Mutating a minibinder against a ricin B lectin domain

The target is a ricin B lectin domain-containing protein from Saprolegniaceae.

Target sequence: MGRCDGCVPGGAYQDSAFVHVSDPKDAPWAQWKVFNTLDGKLVLQADTGKFLGRCNNCAPGAAYPDEAFVHVQDWHTSPWAQWVCVDAGNGKIALQADSGRYLARCEGCIPRAYPNTAFVHATSVSEPYAQWAVVSKNPSAGLCAPNGPAVPSTY

Starting binder: QPLPNETLNQRLQRILERLNPPSTNVIVPAEEADAALGGEAGRRARREAQLRARARAREAYRRALAELQ

The two are predicted to dock like this:
Amino acid sequence: MGRCDGCVPGGAYQDSAFVHVSDPKDAPWAQWKVFNTLDGKLVLQADTGKFLGRCNNCAPGAAYPDEAFVHVQDWHTSPWAQWVCVDAGNGKIALQADSGRYLARCEGCIPRAYPNTAFVHATSVSEPYAQWAVVSKNPSAGLCAPNGPAVPSTY
Amino acid sequence: QPLPNETLNQRLQRILERLNPPSTNVIVPAEEADAALGGEAGRRARREAQLRARARAREAYRRALAELQ
């Protein structure tokens, strides 16, 4: 999954999320800083310093109302940039948006764009297109903290 | 040191990010995962990495609370 500059014709923002990078380990726009929030969610920061977020009606002619854009500057005030990490088994995860739907690969969902986009349309973690493998380039990361936040309940 | 207009939770989050820094990650569709991550060995390694990440997040939180005091 990578940041794609100008890839959505008539899009609300310059940068969107696509599944278009064939060798993501060598492409800065396919590399994400992943932060754990106090309430056990994830935020995903692109190479621009902006965050992946659910964007309602941001792509003209799209198959679904919610697209994934890389437009959020301040994740603290933006629930649409805060993702619930769900264990999908076998080291895979799903990312649930504030809408209750999941980040997913969507084929042919934006007219005149690359065929594979990231949308927020999936209703179940069992859908293969709603499941992701995350490969850390360094071992320091807490990517998914299943069963809640790093914050003890008594604070 | 606290930042101007920083809430307690924002300060705790900032300390937590210092103690458990963000990683750089590649995010691939699940249908490409086995090729990217090396089959059964790759699946086991991912499962173990998730368990280690949970343990690190808990420890970093305990240390961050100690720094607030």

Every structure and binding outcome here is computed, not measured.

What happens with S23D and P29I, when binder Ser23 only grazes target residues such as Val34 and Ala141, and binder Pro29 rests against target Val19 and Trp132?

Prediction: The mutant comes out far behind the starting design, which remains the incumbent. It cannot be placed reliably on the target, so contacts explain nothing, and either mutation could be responsible.

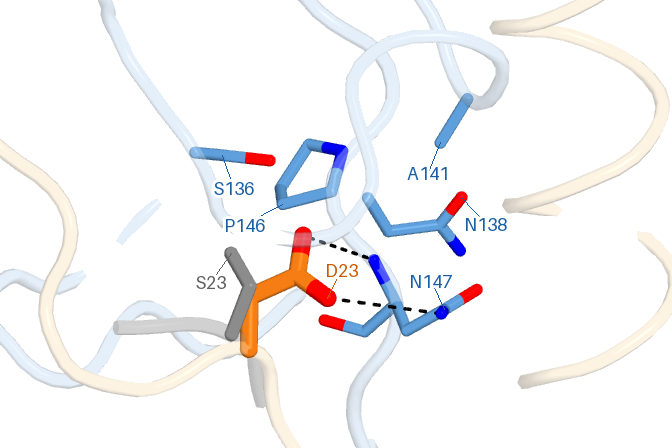
S23D near target Ser136, Asn138 and Ala141, with the old side chain gray, the new one orange and target residues blue. Throughout, dashed lines are the polar contacts of just the one model drawn; some don't hold up in repeat predictions, and the text doesn't count them.

How do Q50N and Y61K fare, given that binder Gln50 brushes target Cys144 and binder Tyr61 lies against target Val151 and Pro152?

Prediction: They finish about level with the incumbent and are dropped. Asn50 and Lys61 hydrogen-bond to the target backbone at Cys144 and Leu38 respectively, perhaps offsetting the lost aromatic packing.

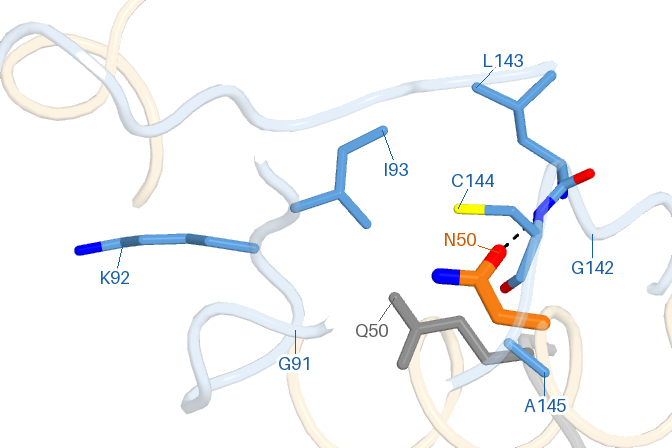
Q50N near target Gly91, Lys92 and Cys144.

What follows from L8F, L12F and A36L, where binder Leu12 touches target Leu38, while binder Leu8 and Ala36 have no lasting partner?

Prediction: This mutant comes out ahead and becomes the incumbent. Phe8 reaches target Tyr155, Phe12 stays on target Leu38, and Leu36 grazes target Ser22. Larger hydrophobic side chains may bury more surface, but no single mutation can be credited.

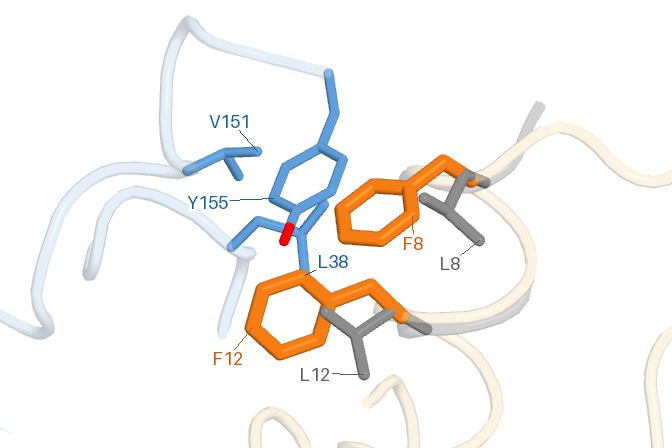
L8F and L12F with target Leu38, Val151 and Tyr155.

Binder Ser23 now hydrogen-bonds to the target backbone at Val34 and Gly142, and binder Pro29 still meets target Val19 and Trp132. What do S23P and P29A do?

Prediction: The pair falls far behind, with no dependable bound structure. Proline lacks the backbone NH used in strand pairing and alanine offers less packing surface, so either could be at fault.

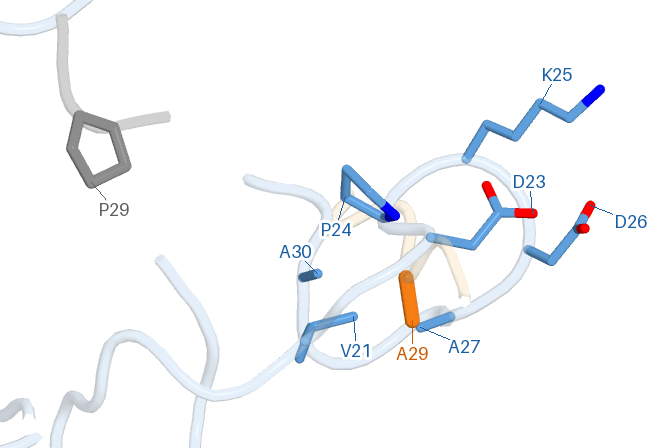
P29A laid onto the earlier design's pose, near target Val21, Pro24 and Lys25.

Binder Glu31 forms a salt bridge with target Arg105, binder Leu37 covers target Ala133 and Val135, and binder Arg43 skims target Asn90 and Gly91. Where do E31M, L37K and R43E land?

Prediction: They come out behind. Met31 lies against target Pro128 and Tyr129, Lys37 has no steady partner, and Glu43 pairs with target Lys92. The new salt bridge apparently cannot repay the loss of the old one and of the leucine's packing.

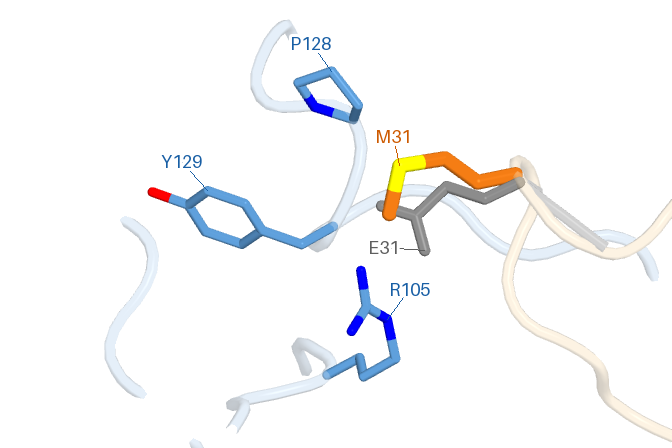
E31M with target Arg105, Pro128 and Tyr129.

What about S23A and V26D? Binder Ser23 bonds to target Val34 and Gly142, while binder Val26 touches target Pro24 and Lys25 and pairs with the backbone of target Val135.

Prediction: The mutant trails far behind, and its position on the target is uncertain. Removing a hydroxyl or putting a charge into a packed site could each be costly.

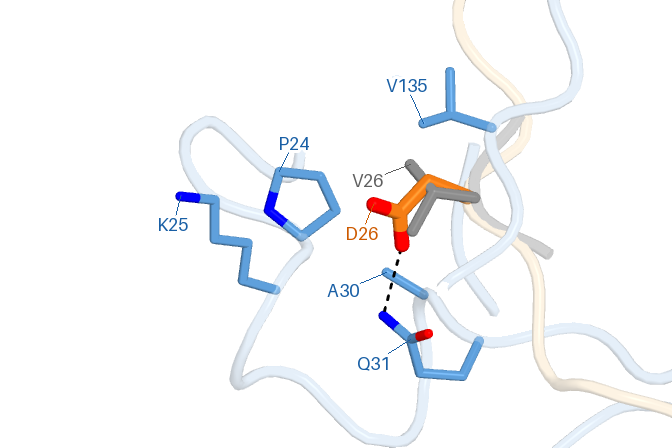
V26D with target Pro24, Lys25 and Val135.

Binder Ala33 lightly touches target Ala133, as binder Arg47 does target Gly91. How does a mutant with A33S and R47A compare?

Prediction: It comes out roughly even, and the incumbent stays. Ser33 grazes target Lys92 and Ala133, and Ala47 grazes target Gly91, suggesting that neither position contributes much in this design.

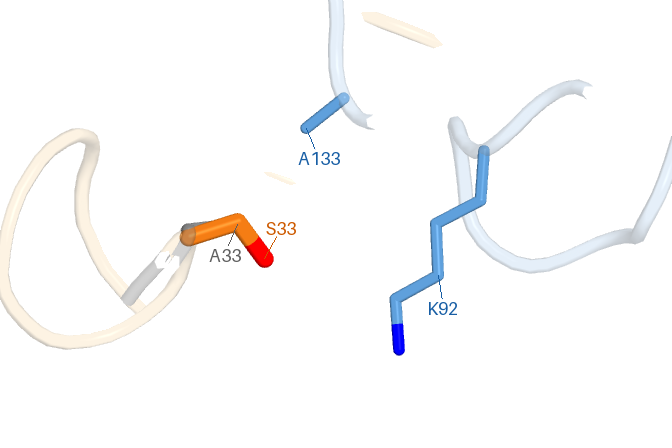
A33S with target Lys92 and Ala133.

What comes of N9K and L37F, when binder Asn9 sits against target Leu38 and binder Leu37 against target Ala133 and Val135?

Prediction: The mutant moves ahead, and both mutations carry forward. Lys9 keeps target Leu38, while Phe37 spans target Lys25 and Val135. The ring may cover this patch better, though its effect is not isolated.

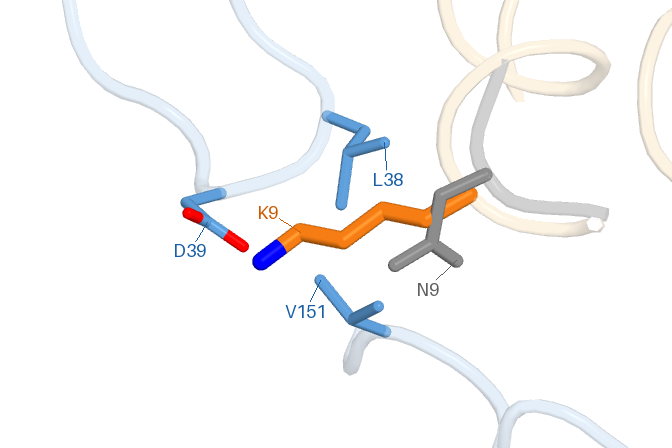
N9K with target Leu38, Asp39 and Val151.

Binder Gln13 bonds to the target backbone at Asn36 and Leu38 and touches target Trp75. Binder Asn25 pairs with target Trp32 and nestles among target Val34, Val134 and Ser136. How do Q13N and N25K fare?

Prediction: They come out far behind. Asn13 only packs against target Leu38, probably being too short for the former bonds. Lys25 keeps its neighbors and adds target Leu143 and a bond to target Ser136, but its charge may be costly to bury.

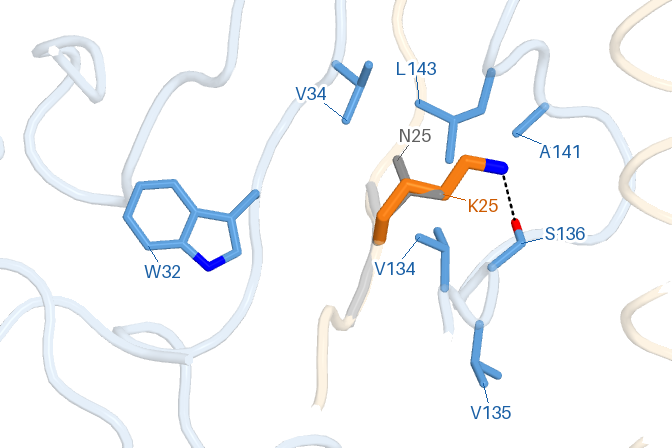
N25K with target Trp32, Val34, Val134 and Ser136.

Binder Val28 pairs with the backbone of target Ala133, and binder Phe37 covers target Lys25 and Val135. What is the effect of V28L and F37L?

Prediction: The mutant falls behind. Leu28 keeps the backbone bond, while Leu37 retains only target Val135. This fits a preference for the ring at position 37, although valine also suits a strand better than leucine does.

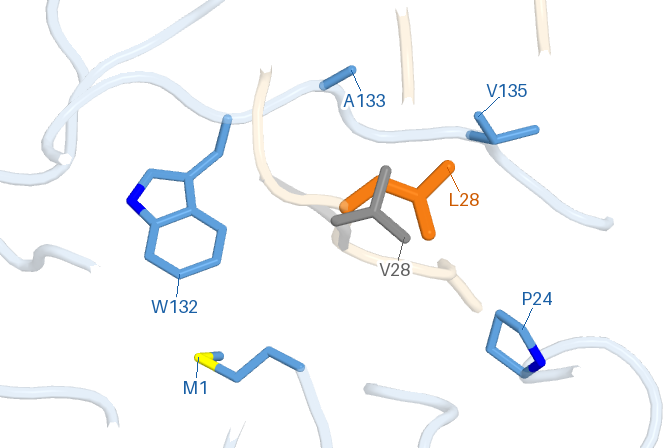
V28L with target Trp132, Ala133 and Val135.

Where do F8L, K9N and S23T leave the design? Binder Phe8 grazes target Pro152, binder Lys9 touches target Leu38, and binder Ser23 bonds to target Val34 and Gly142.

Prediction: It finishes about level, so none is kept. Leu8 meets target Tyr155, Asn9 keeps target Leu38, and Thr23 pairs with target Val34 and touches target Ala141. Unless the effects cancel, the earlier mutations at 8 and 9 matter little and threonine can stand in for serine.

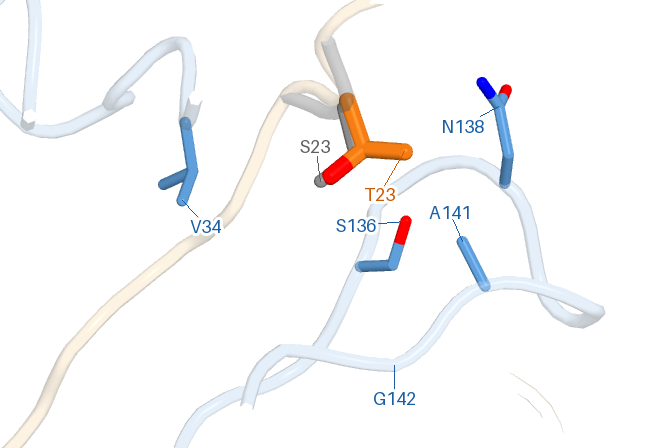
S23T with target Val34, Ala141 and Gly142.

What do F8P and Q50A bring, given that binder Phe8 only skims target Pro152 and binder Gln50 sits loosely by target residues including Gly91 and Cys144?

Prediction: The pair comes out ahead, making a new incumbent. Pro8 has no lasting contact, Ala50 settles against target Gly91, and binder Asn20 gains a bond to the backbone of target Gly142. Alanine may let its helix sit closer, but the proline could also contribute.

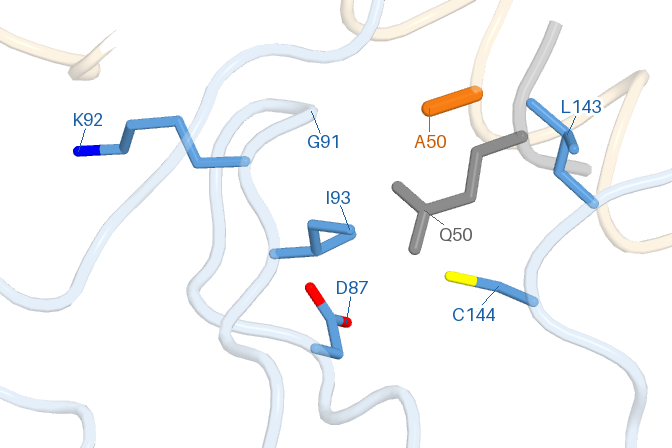
Q50A with target Asp87, Gly91 and Cys144.

Binder Asn25 and Val28 pair with the target backbone at Trp32 and Ala133, and binder Ala57 lies against target Gly142 and Leu143. What happens with N25P, V28E and A57N?

Prediction: The mutant ends far behind, with no reliable placement. Proline may break the strand pairing, though there are no contacts to separate its effect from the other two.

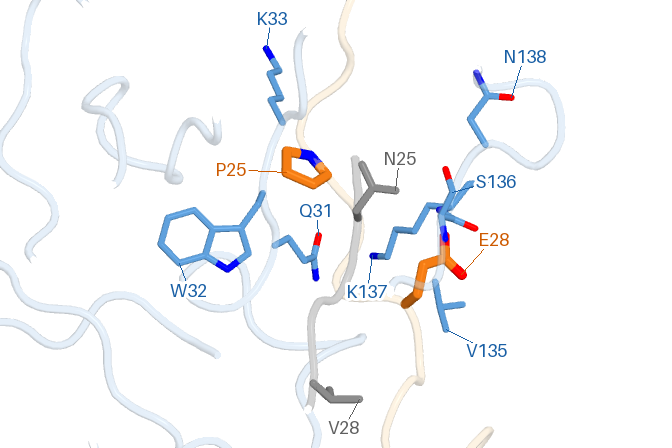
N25P and V28E laid onto the earlier design's pose, near target Trp32, Val135 and Ser136.

How do A30L and R47S compare with the incumbent, where binder Ala30 fits against target Lys92, Gln131 and Trp132, and binder Arg47 against target Asn90 and Gly91?

Prediction: They land far behind. Leu30 loses target Trp132, while Ser47 keeps target Asn90 and bonds to the backbone of target Gly91, which binder Ala50 no longer packs against. Leucine may be too bulky for the alanine's niche.

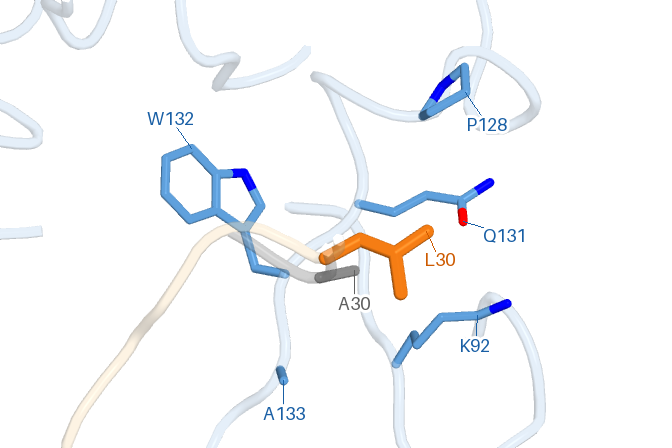
A30L with target Lys92, Gln131 and Trp132.

Binder Val26 touches target Pro24 and Lys25, binder Arg54 forms a salt bridge with target Asp87, and binder Tyr61 packs along target Asn36 to Leu38, bonding to target Thr37 and Gly40. What follows from V26F, R54L and Y61R?

Prediction: The trio comes out far behind. Phe26 adds packing with target Gln31, Val135 and Lys137, Leu54 shifts to target Ala145 and Pro152, and Arg61 bonds to target Leu38. Losing the salt bridge and the tyrosine's network may outweigh these additions.

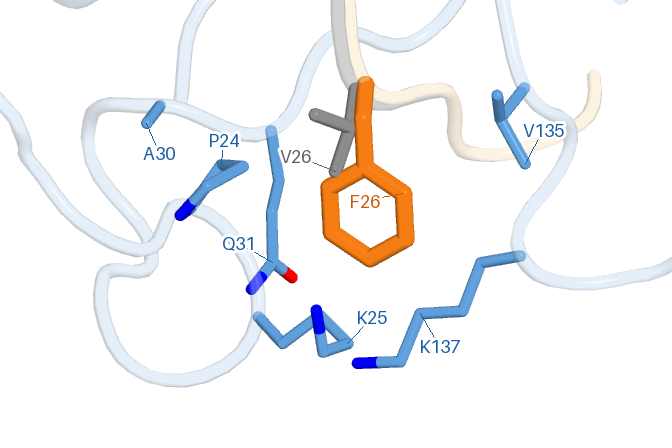
V26F with target Pro24, Lys25, Gln31 and Lys137.

What about S23V and L65S, when binder Ser23 pairs with target Val34 and binder Leu65 rests on target Pro149?

Prediction: This mutant drops far behind. Val23 keeps the pairing and touches target Asn138 and Ala141, but Ser65 loses contact and binder Asn20 leaves target Gly142. A disturbed loop or the missing leucine could explain it.

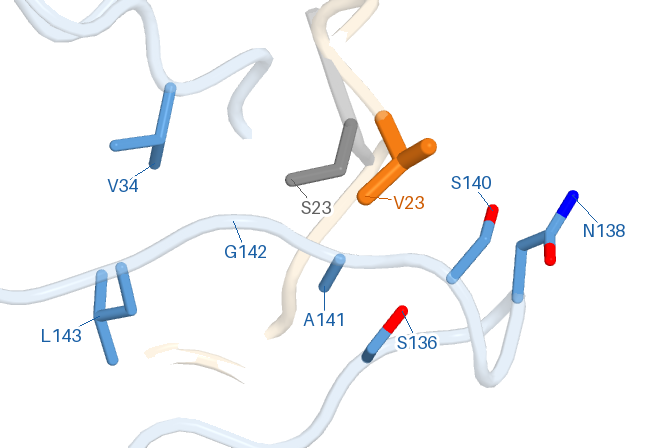
S23V with target Val34, Asn138 and Ala141.

With binder Ser23 paired to target Val34 and binder Ala30 beside target Lys92, Gln131 and Trp132, how do S23Q and A30Q fare?

Prediction: They finish far behind. Gln23 touches target Ala141 but loses the backbone pairing, and Gln30 loses target Trp132. Both sites may be too tight for glutamine.

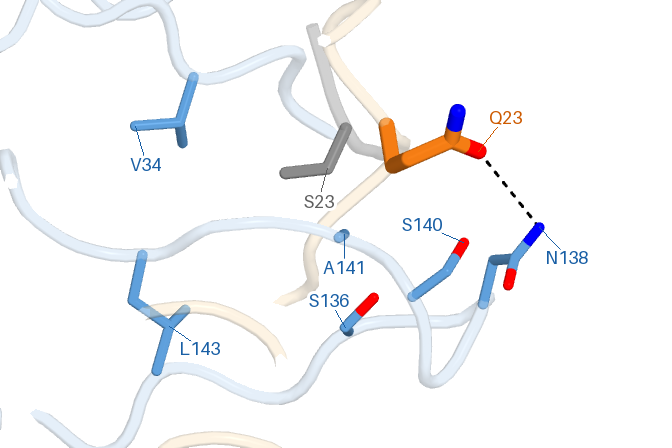
S23Q with target Val34, Ser136 and Ala141.

The best design is the mutant that adds F8P and Q50A, and it comes out far ahead of the start in the prediction, with a confidently modelled interface. Relative to the start, it carries L8P, N9K, L12F, A36L, L37F and Q50A.

Final binder: QPLPNETPKQRFQRILERLNPPSTNVIVPAEEADALFGGEAGRRARREAALRARARAREAYRRALAELQ

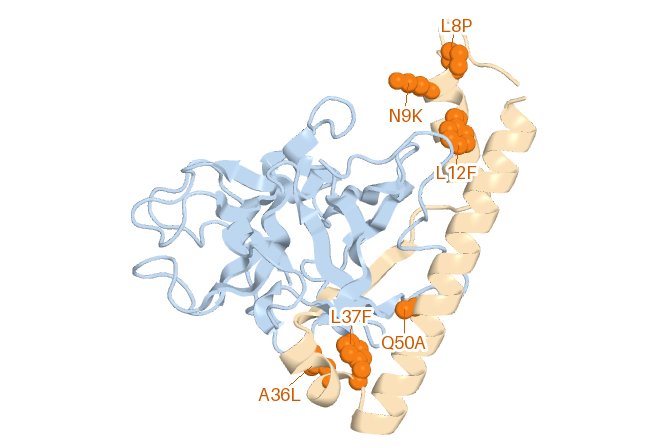
The final complex, with the target pale blue, the binder pale orange and side chains that differ from the start as orange spheres.

The predictions favor an intact binder strand from Ser23 to Pro29, paired with the target backbone at Trp32, Val34, Ala133, Val135 and Lys137. Because the mutations come in groups, individual preferences are inferences: serine or threonine at 23, asparagine at 25, valine at 26 and 28, proline at 29 and a small alanine at 30. Binder Ile27, never varied, packs among target Trp32, Leu44 and Trp132.

Around the strand, the predictions favor binder Gln13 and Tyr61 for bonds to the target backbone, and binder Glu31 and Arg54 for salt bridges with target Arg105 and Asp87. They also lean toward aromatic rings at 12 and 37, over target Leu38 and Val135, alanine at 50 against target Gly91, and leucine at 65. They disfavor mutants that bring charges or new prolines into the strand, crowd positions 23 and 30, or trade away the established salt bridges, even when new contacts appear.